The target is an SH3 domain-containing protein from Streptomyces.

Target sequence: MPTAAVAAPACTHPSHTNNSSSYGYVLVDALARRSGPSTSCDAYGYANRNAKVYFHCYVVGESIDGEPNWIWGRIEGTQQEGWFSMKYLNNRGVFTNHC

Starting minibinder: SRREFRRAVRQIRSLLRRGYSDKDIRNFIAQQRAQYGVSSRELVRAARRLRRAGYGKNGKPSAGRAAAQ

A model of the two together, with the target as the first chain:
Amino acid sequence: MPTAAVAAPACTHPSHTNNSSSYGYVLVDALARRSGPSTSCDAYGYANRNAKVYFHCYVVGESIDGEPNWIWGRIEGTQQEGWFSMKYLNNRGVFTNHC
Amino acid sequence: SRREFRRAVRQIRSLLRRGYSDKDIRNFIAQQRAQYGVSSRELVRAARRLRRAGYGKNGKPSAGRAAAQ
Repeated sequence: MPTAAVAAPACTHPSHTNNSSSYGYVLVDALARRSGPSTSCDAYGYANRNAKVYFHCYVVGESIDGEPNWIWGRIEGTQQEGWFSMKYLNNRGVFTNHC
Repeated sequence: SRREFRRAVRQIRSLLRRGYSDKDIRNFIAQQRAQYGVSSRELVRAARRLRRAGYGKNGKPSAGRAAAQ
């Protein structure tokens, strides 16, 4: 049985609040909007490159290439909320508060 | 449309390079069909071709690295 891979952390569903203190733009061609702050969580959908995401609050979740922060956010112009890794978002404004 | 197909293929390439799982890729393809009407069959074939070209397989060790969003 191969054991070389380390599994992603189990999916959790942290509480979240809407602090609306900052926003960012998606820096990659597709960024998953997930049900929790781990790749083990199912994706609700994907944000396109340059989509604007309003940051409501953050938690520490699965580290993605050294970036542990995940945003609970909403894609501008939609009601699509979810968890996004900060690895592939920039930040404009004062970075949002912890959930 | 052909524009939406080309965009979706570019997105699959990016997801594969960032180590997304086969499950995530299938989920993405289903959502492209639902949202944009892009053929799932054609996107599955494109994903297969991209994997044969080396996207998403060489040296990808763990789920943590596969977690590139």

Every structure and binding outcome here comes from prediction, and nothing was measured.

## Design 1: Phe28→Trp

Phe28, in the binder's second helix, rests against target Tyr46. Would I regret ordering Phe28→Trp?

Probably, since predicted binding gets far worse. The binder can no longer be placed on the target with confidence, perhaps because the double ring is too bulky beside Tyr46.

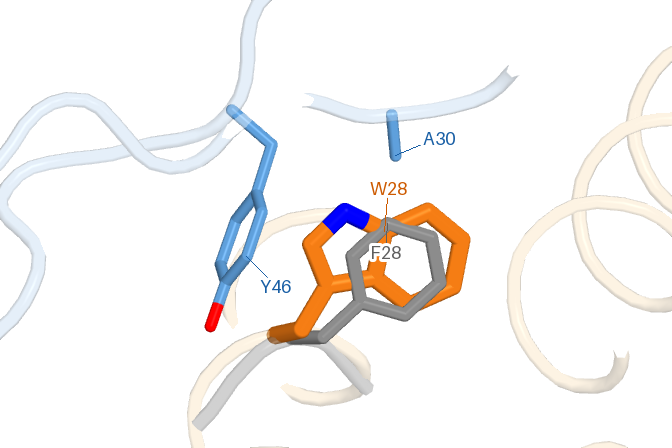
Phe28→Trp laid onto the parent's pose, with the old side chain gray, the new one orange, and target Ala30 and Tyr46 blue. Here and below, any dashes link polar atoms that lie close in one sampled model; the text follows the consensus of the predictions, so the two can differ.

## Design 2: Phe28→Ile

What is the net effect of Phe28→Ile, which replaces that same ring against target Tyr46 with a branched aliphatic side chain?

A large loss in predicted binding, again without a reliable pose. Isoleucine is hydrophobic, but its branch next to the backbone may fit poorly here.

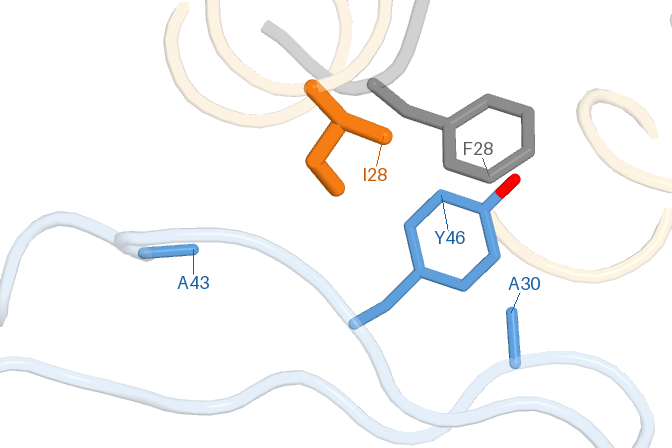
Phe28→Ile with target Ala30, Ala43 and Tyr46.

## Design 3: Phe28→Leu

Does Phe28→Leu, another replacement for the ring touching target Tyr46, improve recognition?

Yes, predicted recognition improves, and this design becomes the parent for further changes. Leu28 still touches Tyr46. Elsewhere, binder Gln69 meets target Ile64, while some contacts go, including the salt bridge from binder Asp24 to target Arg34. Leucine matches isoleucine in size but branches farther out, so shape probably matters.

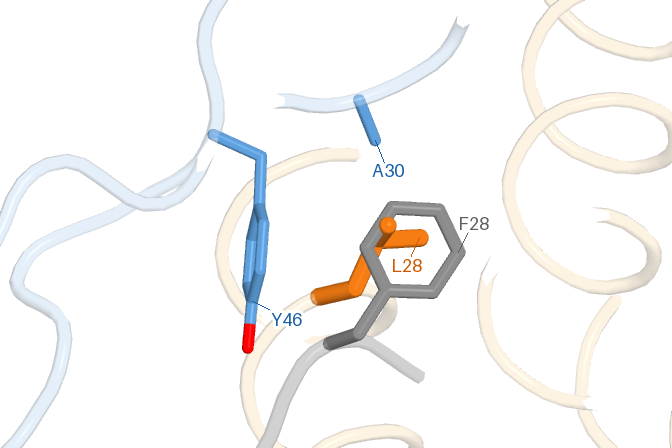
Phe28→Leu with target Ala30 and Tyr46.

## Design 4: Tyr36→His

Binder Tyr36, in helix 2, hydrogen-bonds to target Asn48. Would Tyr36→His make binding worse or better?

Worse, in the prediction, so the parent stays. His36 finds no lasting contact and the pose shifts, although binder Asp24 regains its salt bridge. Histidine may be too short to bond with Asn48.

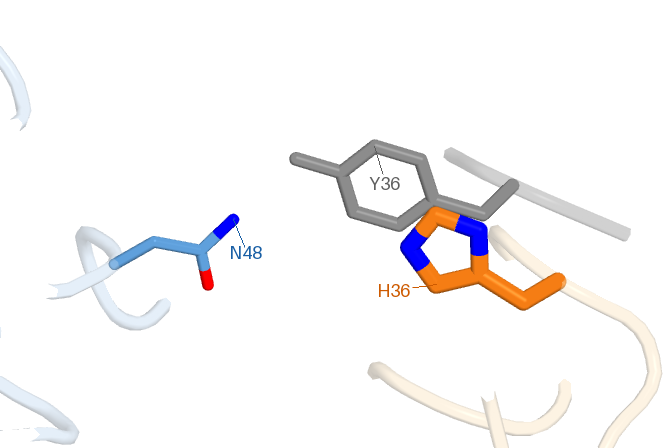
Tyr36→His with target Asn48.

## Design 5: Arg65→Ala

Arg65, in the binder's tail, only grazes target Ile64. Is Arg65→Ala a change I would regret?

Not really, as expected binding is about the same, and the parent is kept. Ala65 just brushes target Thr39, which suggests this position contributes little.

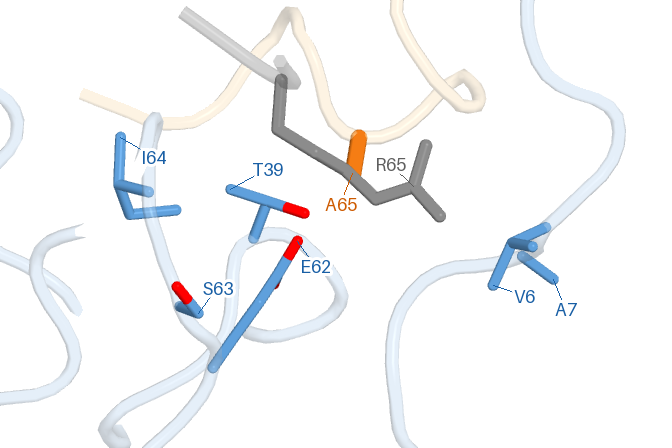
Arg65→Ala with target residues including Thr39 and Ile64.

## Design 6: Gln11→Tyr

Binder Gln11, in helix 1, lies against target Asp29 and Ala30, and hydrogen-bonds to Asn48 and the Asp29 backbone. What does Gln11→Tyr do on balance?

It brings a large loss in computed binding. The binder takes a different pose, with Tyr11 hydrogen-bonding to target Glu67 and Asn69 and leaning on Glu67 and Pro68. A bulky ring probably cannot reproduce the bonds that glutamine's slender amide makes at the original site.

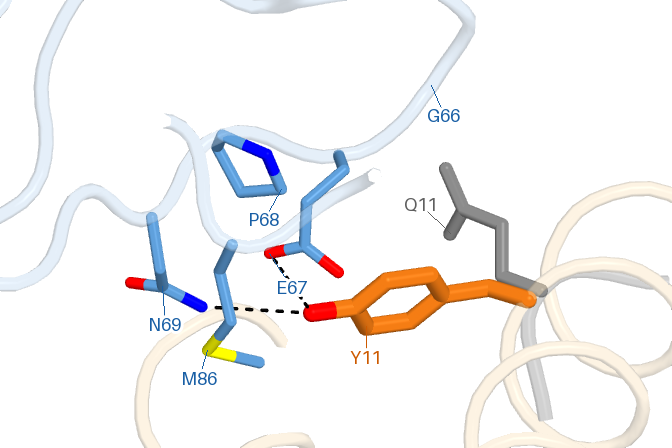
Gln11→Tyr, with the parent laid onto the new pose, near target Glu67, Pro68 and Asn69.

## Design 7: Ala34→Arg

Binder Ala34, in helix 2, makes no consistent contact. Does Ala34→Arg help the binder recognize its target?

Yes, modelled recognition improves, and this is the new parent. The arginine only skims target Tyr44, too little to explain the gain.

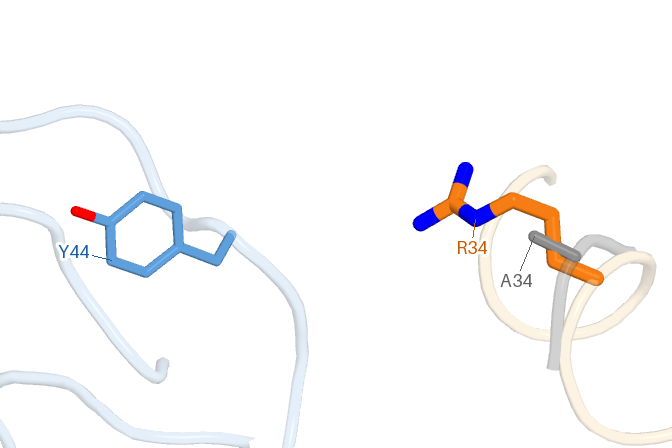
Ala34→Arg with target Tyr44.

## Design 8: Leu15→Val

Binder Leu15, in helix 1, touches both Ala30 and Tyr46 of the target. Hypothetically, would Leu15→Val weaken or strengthen binding?

It is predicted to weaken binding greatly. Val15 reaches only Tyr46, the pose shifts, and binder Arg7 loses a hydrogen bond to target Asn48. Valine seems too short to span the hydrophobic patch, and it is also less suited to helices.

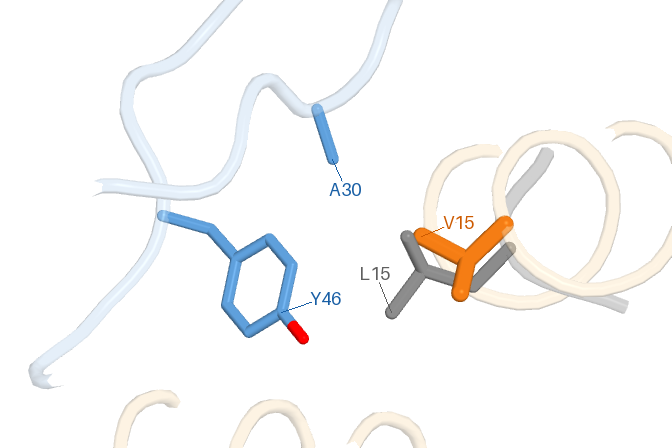
Leu15→Val with target Ala30 and Tyr46.

## Design 9: Arg10→Tyr

In the parent, Arg10 of helix 1 makes only glancing contact with target Asp29. Would I be sorry to have ordered Arg10→Tyr?

Probably, because predicted binding falls sharply. Tyr10 also just grazes Asp29, and binder Leu15 loses contact with target Ala30. Arg10 forms a salt bridge with Asp29 in the starting design, so its charge may matter even when contact is light.

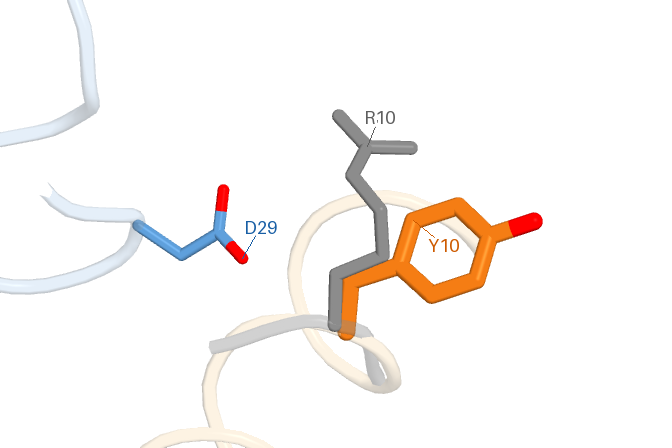
Arg10→Tyr with target Asp29.

## Design 10: Arg10→Val

What is the net result of Arg10→Val, which puts a small hydrophobic residue where arginine brushes target Asp29?

A large loss in expected binding, even though Val10 sits snugly against Asp29. Both replacements remove the positive charge, supporting the idea that charge counts for more than closeness here.

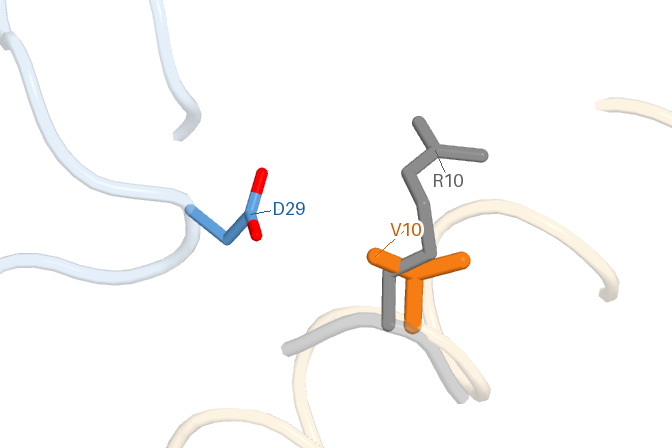
Arg10→Val with target Asp29.

## Design 11: Tyr36→Phe

Binder Tyr36 offers a hydrogen bond to target Asn48. Does Tyr36→Phe, which keeps the ring without its hydroxyl, improve recognition?

No, predicted recognition is far worse. Phe36 hardly reaches Asn48, though the backbone of binder Asp24 gains a hydrogen bond to target Tyr46. Taken with the histidine result, this suggests the hydroxyl is needed at tyrosine's full reach.

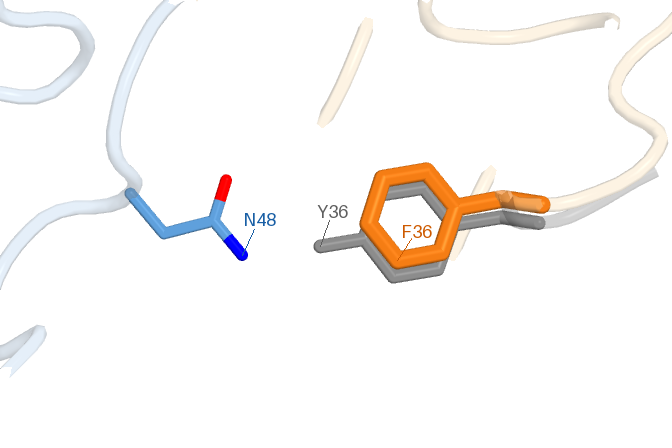
Tyr36→Phe with target Asn48.

## Design 12: Asn27→Val

Binder Asn27, in helix 2, hydrogen-bonds to the backbone of target Ala43. Would Asn27→Val bind worse or better?

Better, by prediction, and it becomes the parent. Val27 settles against target Tyr46, the pose shifts, and the backbone of binder Asp24 gains a hydrogen bond to that tyrosine. More hydrophobic cover for the ring plausibly outweighs the lost bond.

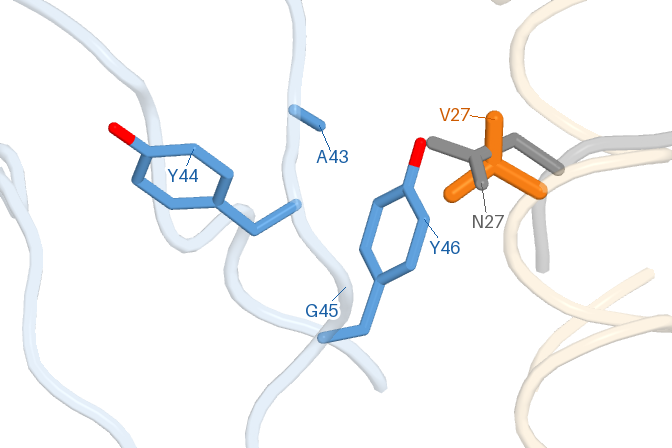
Asn27→Val with target Ala43, Tyr44, Gly45 and Tyr46.

## Design 13: Leu28→Lys

Binder Leu28 presses against target Tyr46. Is Leu28→Lys an order I would come to regret?

Probably, as modelled binding is far worse. No trustworthy pose emerges, likely because burying a charge in this hydrophobic contact is costly.

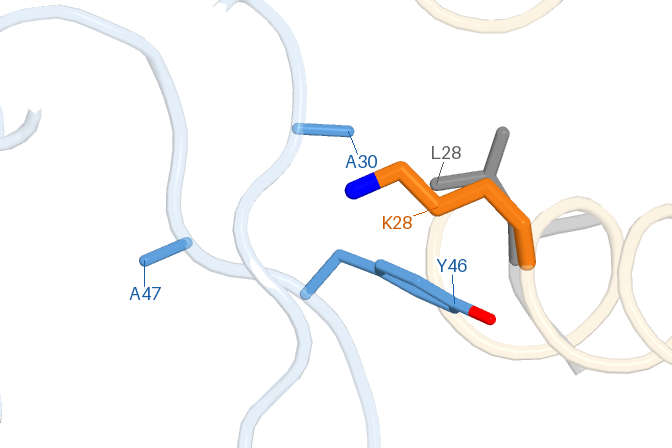
Leu28→Lys laid onto the parent's pose, with target Ala30, Tyr46 and Ala47.

## Design 14: Leu28→Ile

With binder Val27 now joining Leu28 against target Tyr46, what is the overall effect of Leu28→Ile?

A large loss in predicted binding. The binder's placement is again uncertain. Isoleucine has now fared badly in two backgrounds, which points to its shape.

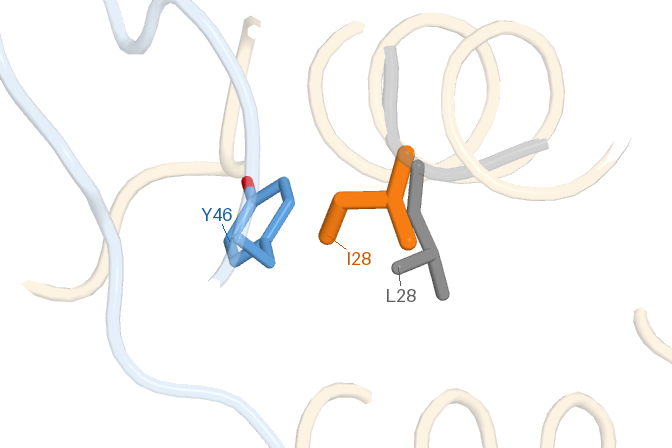
Leu28→Ile with target Tyr46.

## Design 15: Asp24→Met

Binder Asp24, in helix 2, hydrogen-bonds through its backbone to target Tyr46. Does Asp24→Met give better recognition?

No, computed recognition is essentially unaffected, and the parent stays. Met24 keeps the bond and touches target Ala43, while binder Ser14 meets target Asp29. A backbone bond needs no particular side chain, which may explain the tolerance.

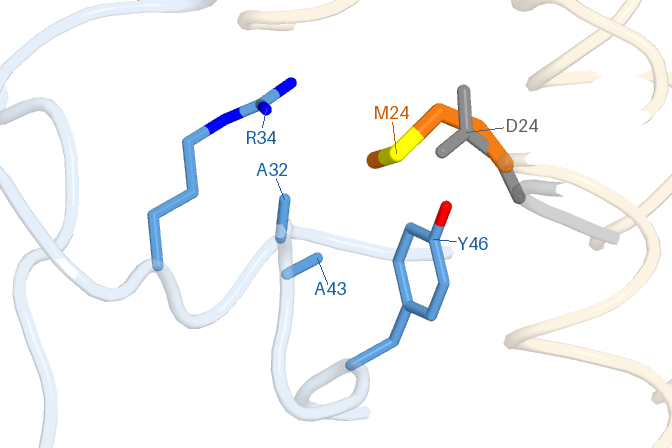
Asp24→Met with target Ala32, Arg34, Ala43 and Tyr46.

## Design 16: Arg18→Ala

Binder Arg18, in helix 1, lies against target Val28 and hydrogen-bonds to the Ala30 backbone. Would Arg18→Ala make binding worse or better?

Neither, as predicted binding is about the same, and the change is not kept. Ala18 has no persistent contact, so the arginine's interactions apparently add little.

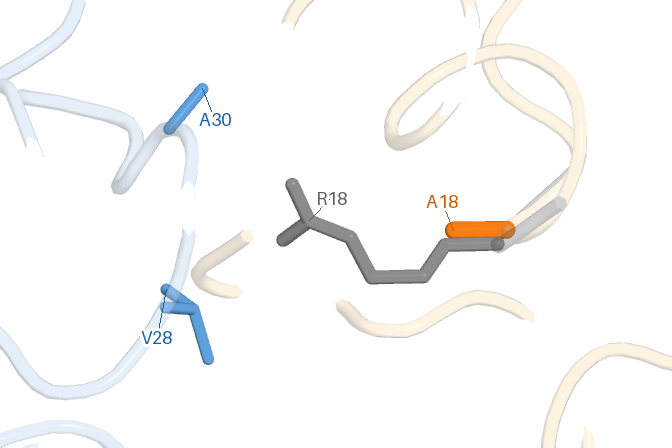
Arg18→Ala with target Val28 and Ala30.

## What the predictions favor

The best design is design 12, which carries Asn27→Val/Phe28→Leu/Ala34→Arg. It is predicted to bind far better than the start, with a confidently modelled interface.

Final sequence: SRREFRRAVRQIRSLLRRGYSDKDIRVLIAQQRRQYGVSSRELVRAARRLRRAGYGKNGKPSAGRAAAQ

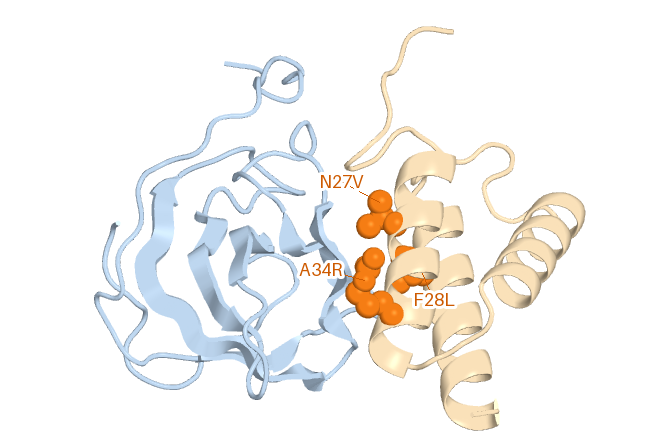
The whole final complex, with the target pale blue, the binder pale orange, and the side chains of Asn27→Val/Phe28→Leu/Ala34→Arg as orange spheres.

The predictions favor well-fitted hydrophobic side chains around target Tyr46, supplied by binder Leu15, Val27 and Leu28. Position 28 is especially selective: leucine beats phenylalanine, while tryptophan, isoleucine and lysine are best avoided, as is valine at 15. Binder Tyr20 and Gln31 also touch Tyr46, and binder Lys23 pairs with target Asp42, but these positions are untested.

Beside that patch, the predictions favor specific polar partners for target Asp29 and Asn48: a positively charged arginine at binder position 10, glutamine's amide at 11 and tyrosine's hydroxyl at 36. Every replacement tried at these positions lowers predicted binding. Arginine is also preferred to alanine at binder position 34, for unclear reasons. Binder positions 18, 24 and 65 each tolerate the one change tried, making them the likeliest places to allow variation.